Nanobody design against a TusA family sulfurtransferase

The target is a sulfurtransferase TusA family protein from Candidatus Acidulodesulfobacterales: MDNNRKIDITGMCCSVPIIKISRELKDMQSGDILLALSDKVSMENDIPAFCRQSGNELLGLETSEQDQKLPEGTIAFYIKKG

The starting binder is a nanobody, numbered sequentially along its chain: QVQLQESGGGLVQAGSSLRLACAATGSDVSDMLMGWYRQAPGKQRGMVAIILRSGRTFYADSVKGRFTISRDNAKNTVYLQMNSLKPEDTATYYCHAIDFELLGRSNPNANYWGQGTQVTVSS

Predicted structure:
């Protein structure tokens, strides 16, 4: 439980993805990286907003065009626990 | 099973340079999120630099402009070039990997760590 983590939030809508991200980050140590995999374009707005409001850092995101090993339509978000 | 072996640490004077190497076996470094973390005595482990599968890099603010992470796929090795070293950089440096093919929900076994290499910077 004291390592970097990945969560799969593909197929999720509304507030559920942010709730799951928030829960996962609570159990992580400052400086650990959470990888969140989404298939919703809305998360490109929602995750950065959550990070600003919660004191966590969005390092960046990558789409399948940037990381061709990601499934098409998938967005990988790299979040550093504050 | 991924194994990581660090090398290149040592005792140097402030202002010097060192290059750390992390040789990987069991998976290709190009298929993993690779990184360097460091821990000084009495401190929490902290991210120093990471390199994504795409090759994009991120750095801790304290090392930006001085440290460079890079990847050599032919040698299956990740490097940390450390320039303008300061006494504050003294720590054990750990290589880290996340294997996306093995990473599932709450699967900590997809996180791999090396044994660490010591870097000591004297004034």
């Amino acid at each position: 439980m004291d390592n970097n983590r990945k969560i799969d939030i593909t197929g999720m809508c509304c507030s559920v993805p942010i709730i799951k991200i928030s829960r996962e980050l609570k159990d992580m140590q400052s400086g650990d990286i959470l990888l969140a995999l989404s298939d919703k374009v809305s998360m490109e707005n929602d995750i950065p907003a959550f990070c600003r409001q919660s004191g966590n850092e969005l390092l960046g995101l990558e789409t399948s065009e940037q990381d061709q090993k990601l499934p098409e339509g998938t967005i990988a978000f790299y979040i550093k626990k504050g | 099973q991924v194994q990581l072996q660090e090398s290149g640490g040592g005792l140097v004077q402030a202002g010097s340079s060192l290059r750390l190497a992390c040789a990987a076996t069991g998976s290709d470094v190009s298929d993993m999120l690779m990184g360097w973390y460091r821990q000084a005595p009495g401190k929490q482990r902290g991210m120093v630099a990471i390199i994504l599968r795409s090759g994009r890099t991120f750095y801790a603010d304290s090392v930006k402009g001085r440290f460079t992470i890079s990847r050599d796929n032919a040698k299956n090795t990740v490097y940390l070039q450390m320039n303008s070293l300061k006494p504050e950089d003294t720590a054990t440096y750990y290589c880290h990997a996340i294997d996306f093919e093995l990473l599932g929900r709450s699967n900590p076994n997809a996180n791999y760590w090396g044994q660490g290499t010591q870097v000591t910077v004297s004034s």

All structures and outcomes below are computed predictions, and none comes from an experiment.

1. The first mutant combines F58→M in CDR2 with N111→H in CDR3, and it comes out behind the starting design in the prediction. Methionine keeps the phenylalanine's contact with target L59 and also reaches G60. Histidine lies against target D2 and N4, giving up the asparagine's contact with N3 and its hydrogen bond to the N4 backbone. That lost bond is a plausible cost, though the swaps are not tested separately.

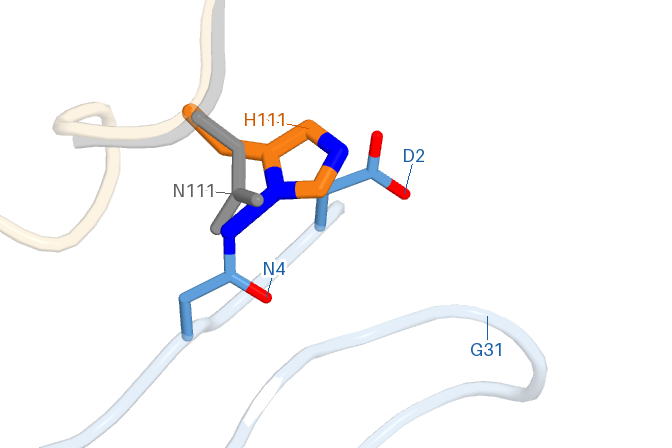
N111→H near target D2, N4 and G31, with the old binder laid onto the new pose, the old side chain gray, the new one orange and target residues blue. Each close-up shows one of several predicted models, with close polar atoms joined by dashes; some don't hold up in repeat predictions, and the text doesn't count them.

2. With I50→F in CDR2 and I98→V in CDR3, predicted binding stays about level. Where isoleucine only grazes target L59, the larger phenylalanine rests against both I33 and L59. The shorter valine, meanwhile, almost lets go of target N4. Binder F100 trades target Y78 for K6, and binder W113 reaches M1. Gains and losses may simply cancel, and the starting design remains the running best.

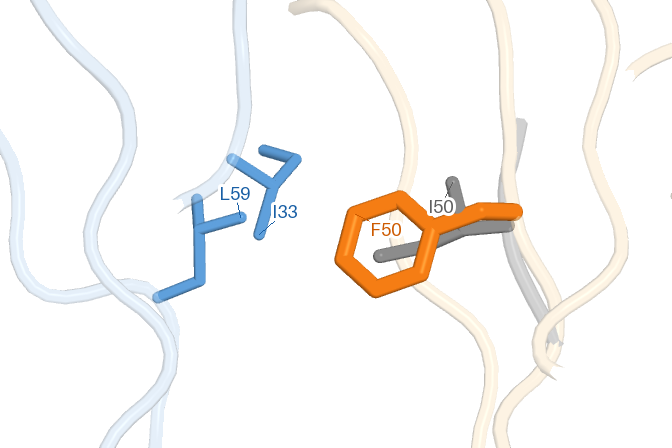
I50→F with target I33 and L59.

3. Pairing F58→A in CDR2 with L103→D in CDR3 gives a poorer predicted binder. Alanine retains little of the ring's contact with target L59. Leucine 103 lies against target K6 and hydrogen-bonds to it through the backbone, whereas aspartate finds no lasting partner. The nanobody settles differently, with its E101 backbone taking over the bond to K6. Both swaps remove hydrophobic surface, which the new contacts apparently do not make up for.

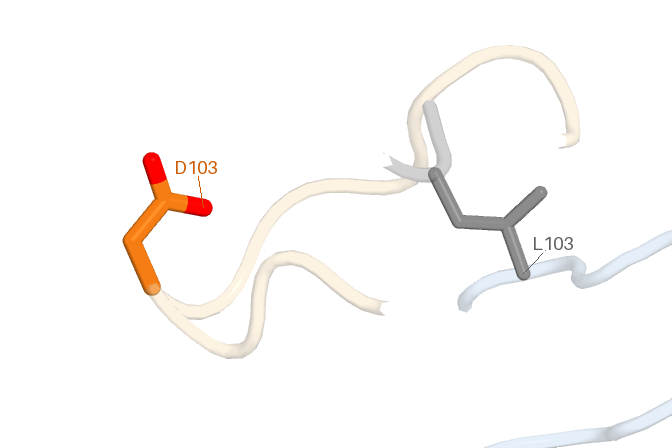
L103→D, with the old binder laid onto the new pose and no target residue close enough to draw.

4. The mutant carrying S54→K in CDR2 and N111→Q in CDR3 underperforms badly in silico. In the running best, serine hydrogen-bonds to target E62, and asparagine to the backbone of target N4. The mutant cannot be placed reliably on the target, so its contacts explain nothing. Both new side chains are longer and might disturb closely spaced polar contacts, but that is conjecture.

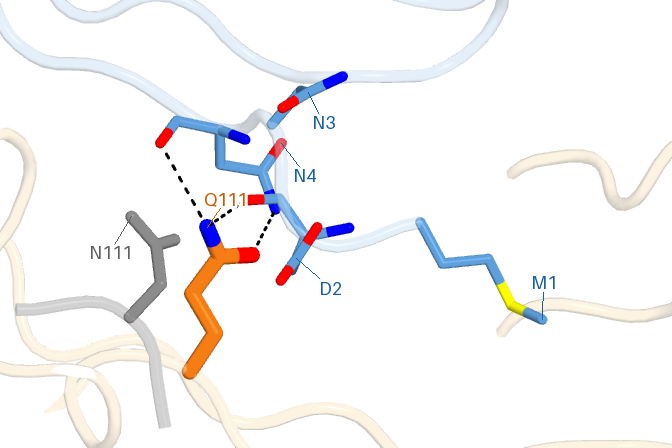
N111→Q with target M1, D2, N3 and N4.

5. A single swap, H96→N in CDR3, is expected to enhance affinity. Histidine both touches and hydrogen-bonds to target N4, and the smaller asparagine keeps the bond. Binder Y37 in the framework now also rests against N4, while binder S30 gains hydrogen bonds to target K69. A compact amide may give the same polar link while letting its neighbors sit closer. This mutant becomes the running best.

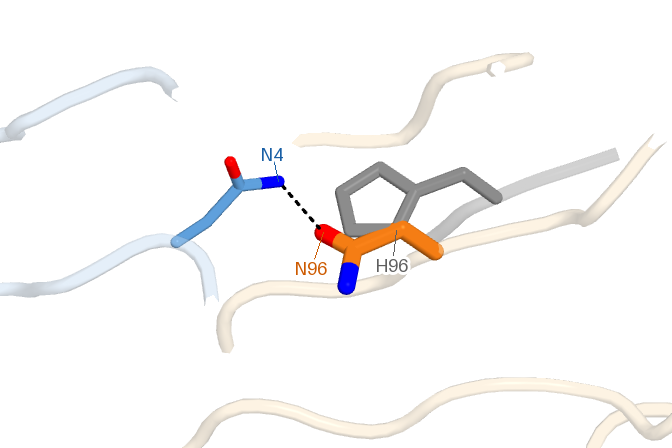
H96→N with target N4.

6. G104→R, also in CDR3, is expected to reduce affinity. Glycine sits just within reach of target D8, so a salt bridge from arginine might seem likely, yet the new side chain holds on to nothing. Binder I98 and R105 lose their contacts with target K6 and M12, respectively, although binder R56 gains a salt bridge with E62. The loop may rely on backbone angles that glycine adopts more easily.

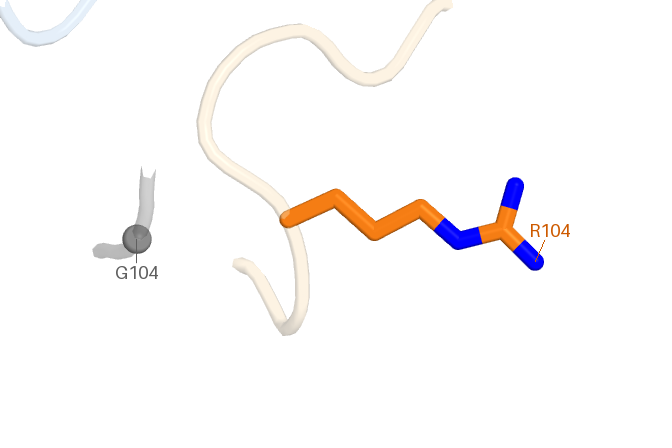
G104→R, with the old binder laid onto the new pose and no target residue within drawing range.

7. The CDR2 swap I50→P comes out far behind in the prediction. Isoleucine has only a marginal contact with target L59, and proline has none that persists. The binder changes position, losing the S30 bonds to target K69 and the close fit of Y37 against target N4. Since phenylalanine is tolerated here in mutant 2, the likely trouble is proline's rigid backbone, which lacks the amide hydrogen a β-strand normally uses.

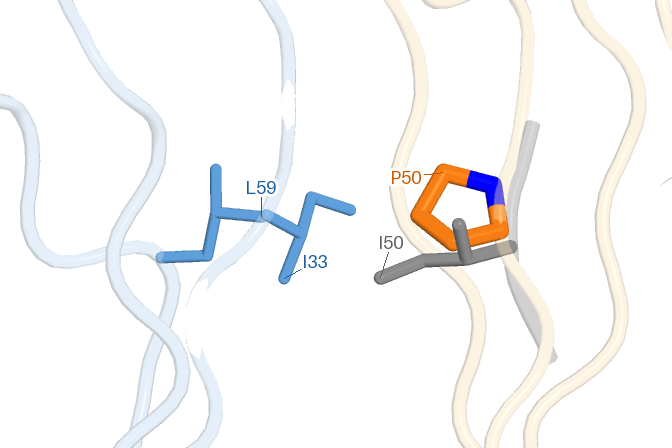
I50→P with target I33 and L59.

8. Combining R56→H in CDR2 with D99→Y in CDR3 yields a much poorer predicted binder. In the running best, arginine brushes target L59, L61 and E62, and the aspartate's backbone hydrogen-bonds to target K6. No trustworthy arrangement emerges for the mutant. Each swap removes a charge near an opposite charge on the target, which could matter, but neither can be singled out.

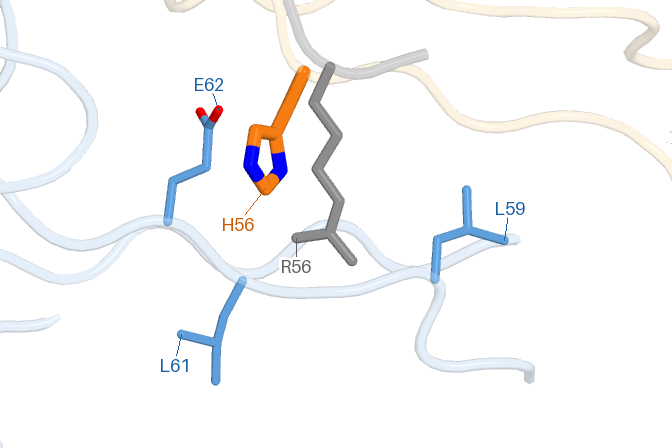
R56→H with target L59, L61 and E62.

9. S54→K in CDR2, now with N111→T in CDR3, falls far behind the running best in the prediction. Lysine lies against target D67 and does not replace the serine's hydrogen bond to E62. Threonine hardly reaches target N4 and loses the bond to its backbone. The nanobody reorients, and binder Y37 and S30 lose their bonds to target N4 and K69. Lysine 54 appears in both this mutant and mutant 4, which makes it suspect, although both also alter position 111.

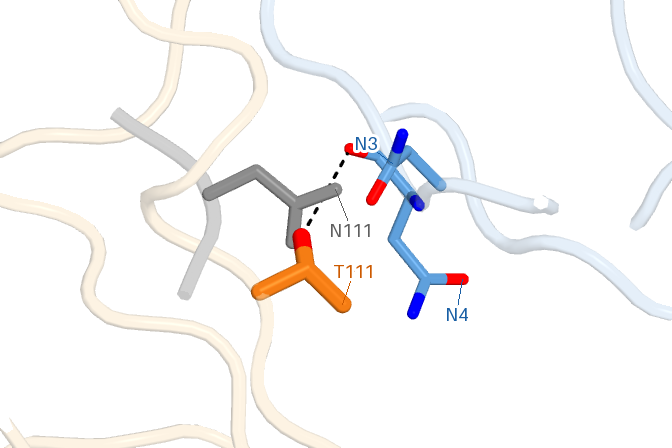
N111→T with target N3 and N4.

10. Two CDR3 swaps, N96→Q and F100→Y, together underperform in silico. Glutamine still hydrogen-bonds to target N4, but binder Y37 no longer nestles against that residue, and binder S30 releases target K69. Phenylalanine 100 touches target L35, L37, L70 and Y78. Tyrosine keeps L35 and Y78 and adds a hydrogen bond to Y78. The longer amide at 96 may undo the fit gained in mutant 5, though this pair alone cannot show it.

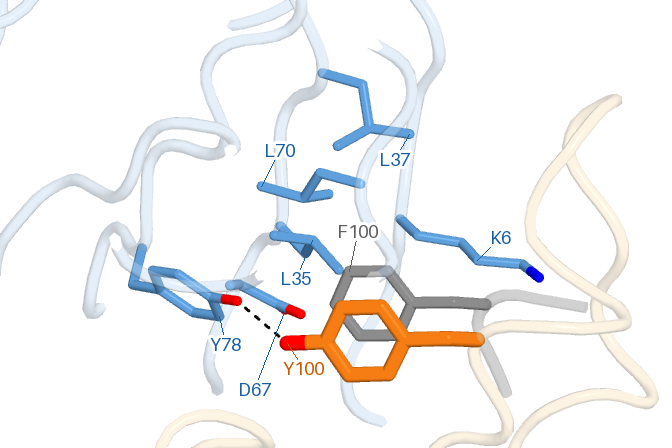
F100→Y with target K6, L35, L37, D67, L70 and Y78.

11. F100→Y in CDR3, this time with L52→T in CDR2, comes out far ahead in the prediction. Threonine preserves the leucine's contacts with target E62 and Y78 and adds a hydrogen bond to E62, a hydroxyl being a natural partner for a carboxylate. Tyrosine again gives up target L37 and L70 and bonds to Y78. Binder M47 forms a backbone-to-backbone bond with target G31, and binder S54 and F58 reach D67 and G60, although S30 releases K69. The contrast with mutant 10 suggests that the accompanying swap matters greatly, but neither swap here is tested alone. Both pass into the running best.

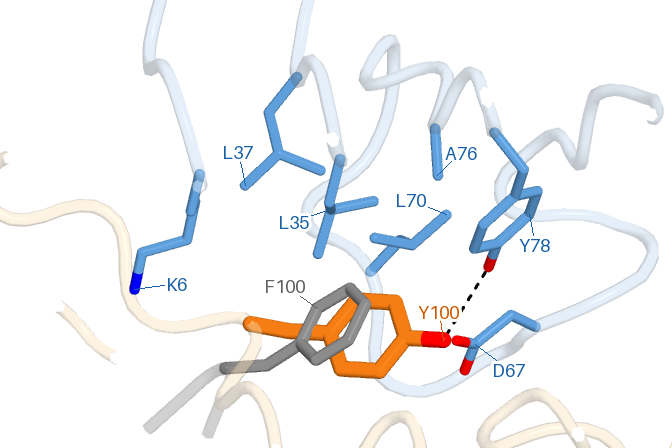
F100→Y with target K6, L35, L37, D67, L70, A76 and Y78.

12. R53→S in CDR2 together with N109→D in CDR3 is expected to reduce affinity sharply. Arginine lies along target D67 and K69 and forms a salt bridge with D67. Serine still touches K69 but offers D67 only a neutral hydrogen bond. Position 109 has no stable partner before or after. The missing salt bridge is the most visible explanation, although both swaps also make the binder more negative as it faces an acidic patch.

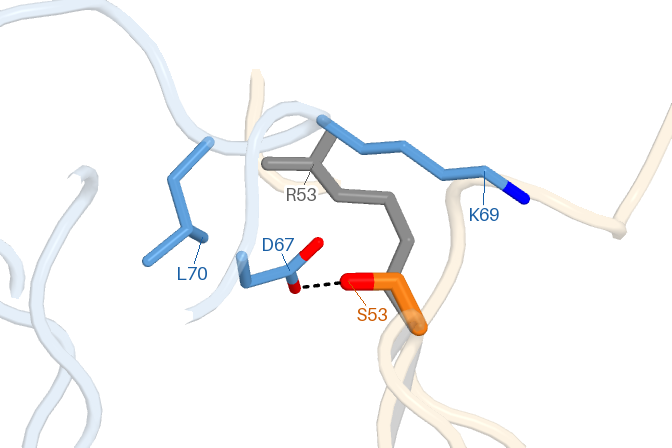
R53→S with target D67, K69 and L70.

13. L103→P in CDR3 makes little difference to predicted affinity. In the running best, leucine only skims target D8, and proline is similarly loose against target K6. This part of the loop seems to contribute little by now and to accept a constrained backbone, unlike position 50. The swap is not kept.

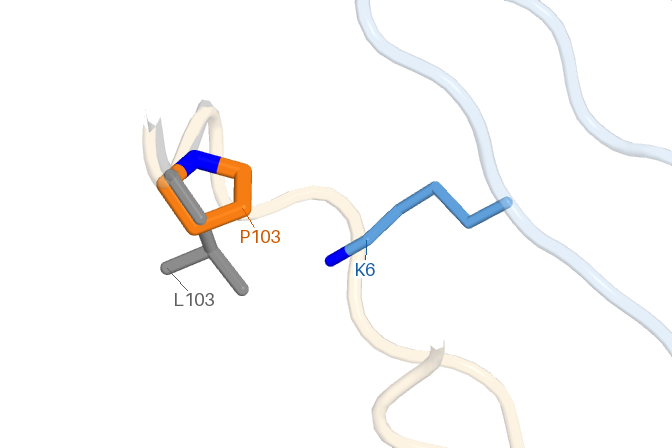
L103→P with target K6.

14. The CDR3 pair L102→A and N111→S outperforms the running best in silico. Alanine gives up the leucine's contacts with target D8 and L37, but its backbone hydrogen-bonds to K6. Serine stays against target N4 and moves its hydrogen bond from the N4 backbone to N3. Around them the loop changes partners: binder D99 and E101 release target K6, the Y100 backbone bonds to it, and R105 gains a salt bridge and a backbone-to-backbone bond with target D8. Smaller side chains may let the loop lie more closely along this target strand. The credit belongs to the pair, and both swaps are carried forward.

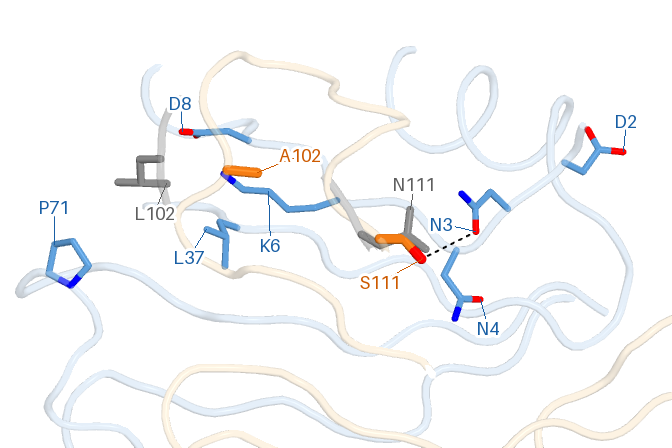
N111→S and L102→A with target D2, N3, N4, K6, D8, L37 and P71.

15. The CDR1 swap L33→R makes a far poorer predicted binder. Leucine rests against the ring of target Y78, while arginine leaves it and makes only glancing contact with target N4 and I33. The whole binder is displaced, its Y37 losing close contact with those same residues and its M47 losing the bond to target G31. A long, charged side chain appears ill suited to this largely hydrophobic spot.

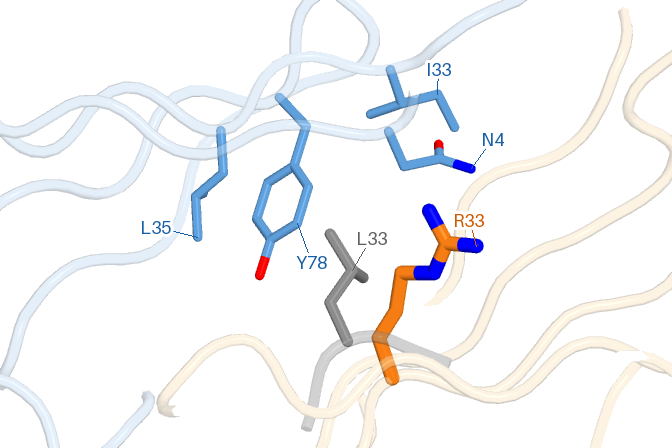
L33→R with target N4, I33, L35 and Y78.

16. With F58→T in CDR2, the mutant underperforms by a wide margin in silico. Phenylalanine covers target L59 and G60, whereas threonine reaches only L59. Binder M47 also loses target G31 and K80, and binder I98 loses L35. The broad ring probably helps seat this side of the nanobody. Because this swap is made alone, it also supports a role for the missing ring in mutants 1 and 3.

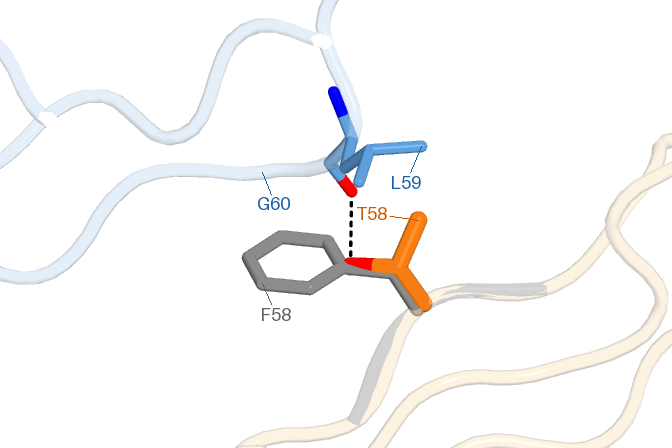
F58→T with target L59 and G60, the old binder laid onto the new pose.

17. N96→D and S111→V, both in CDR3, come out behind in the prediction. Asparagine and serine hydrogen-bond to target N4 and N3, respectively. Their replacements both engage target R5 instead, aspartate through a salt bridge and valine by simple contact. Binder Y37 also switches to R5, and binder I98 leaves N4. The new salt bridge apparently does not compensate for dismantling the network around N4.

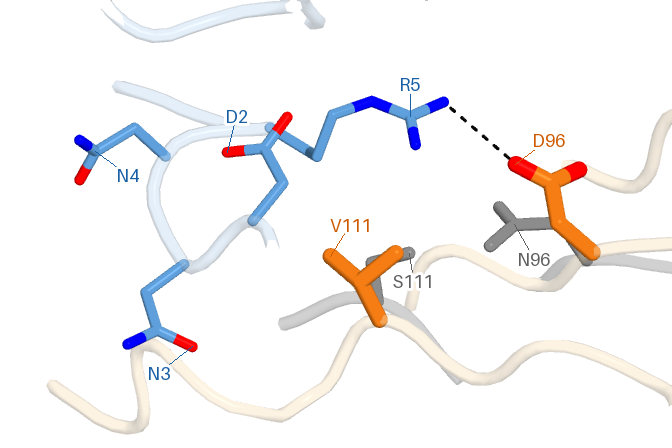
S111→V and N96→D with target D2, N3, N4 and R5.

18. R56→N in CDR2 with Y100→P in CDR3 is expected to reduce affinity greatly. Asparagine exchanges the arginine's hydrogen bond to the target L61 backbone for one to E62. Proline loses the tyrosine's bonds to target K6 and Y78 and keeps only faint contact with K6 and L35. The nanobody sits differently, and its Y37 and M47 contacts suffer. Proline has neither an aromatic ring nor a backbone amide hydrogen, making it the likelier cause, though the swaps are not separated.

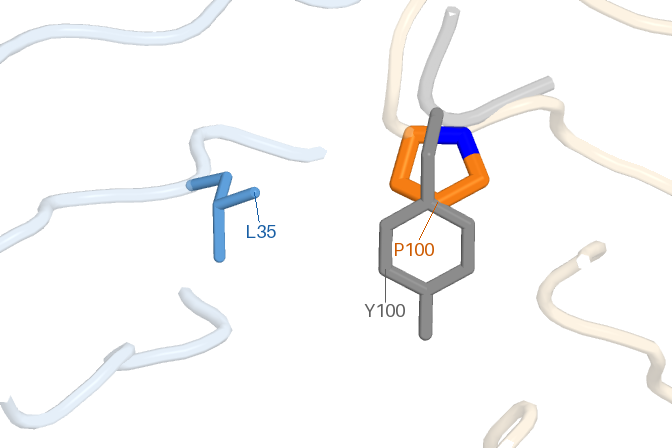
Y100→P with target L35, the old binder laid onto the new pose.

The best design overall is mutant 14, which carries L52→T, H96→N, F100→Y, L102→A and N111→S. It is a far better predicted binder than the start, and its interface is modelled with confidence.

Its sequence is: QVQLQESGGGLVQAGSSLRLACAATGSDVSDMLMGWYRQAPGKQRGMVAIITRSGRTFYADSVKGRFTISRDNAKNTVYLQMNSLKPEDTATYYCNAIDYEALGRSNPNASYWGQGTQVTVSS

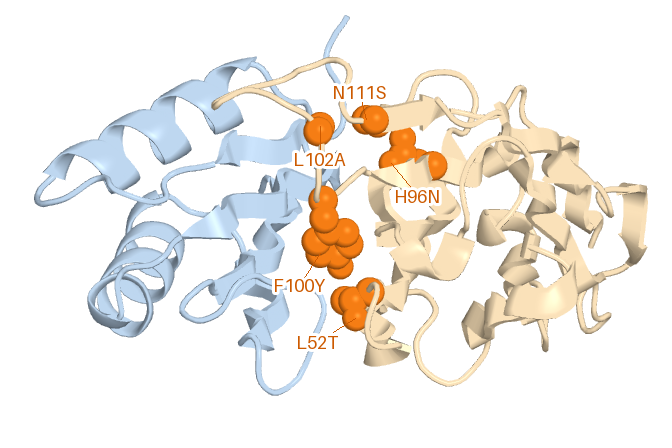
The whole final complex, with the target pale blue, the binder pale orange and the side chains that differ from the start as orange spheres.

Near the target's N-terminus, the predictions favor compact, neutral hydrogen-bonding side chains. Binder N96 and S111 meet target N4 and N3, supported by framework Y37 and W113. Further along, CDR3 uses its backbone to bond with target K6 and D8, and binder R105 pairs with the D8 charge. This arrangement goes with alanine at binder position 102 and glycine at 104.

On the target's strands, the predictions favor hydrophobic and aromatic cover: binder L33 against Y78, Y100 against L35 and Y78, F58 over L59 and G60, and M47 against I33 and K80. Target E62 is best served in these models by the small hydroxyl side chains of binder T52 and S54. Target D67 and K69 are matched by opposite charges, binder R53 and D31.

The predictions argue most directly against arginine at binder positions 33 and 104, proline at 50 and a small replacement for the ring at 58. Evidence from paired swaps, which is less certain, also disfavors lysine at 54, proline at 100, loss of arginine at 53 or 56, glutamine or aspartate at 96, and anything bulkier or more branched than serine or asparagine at 111.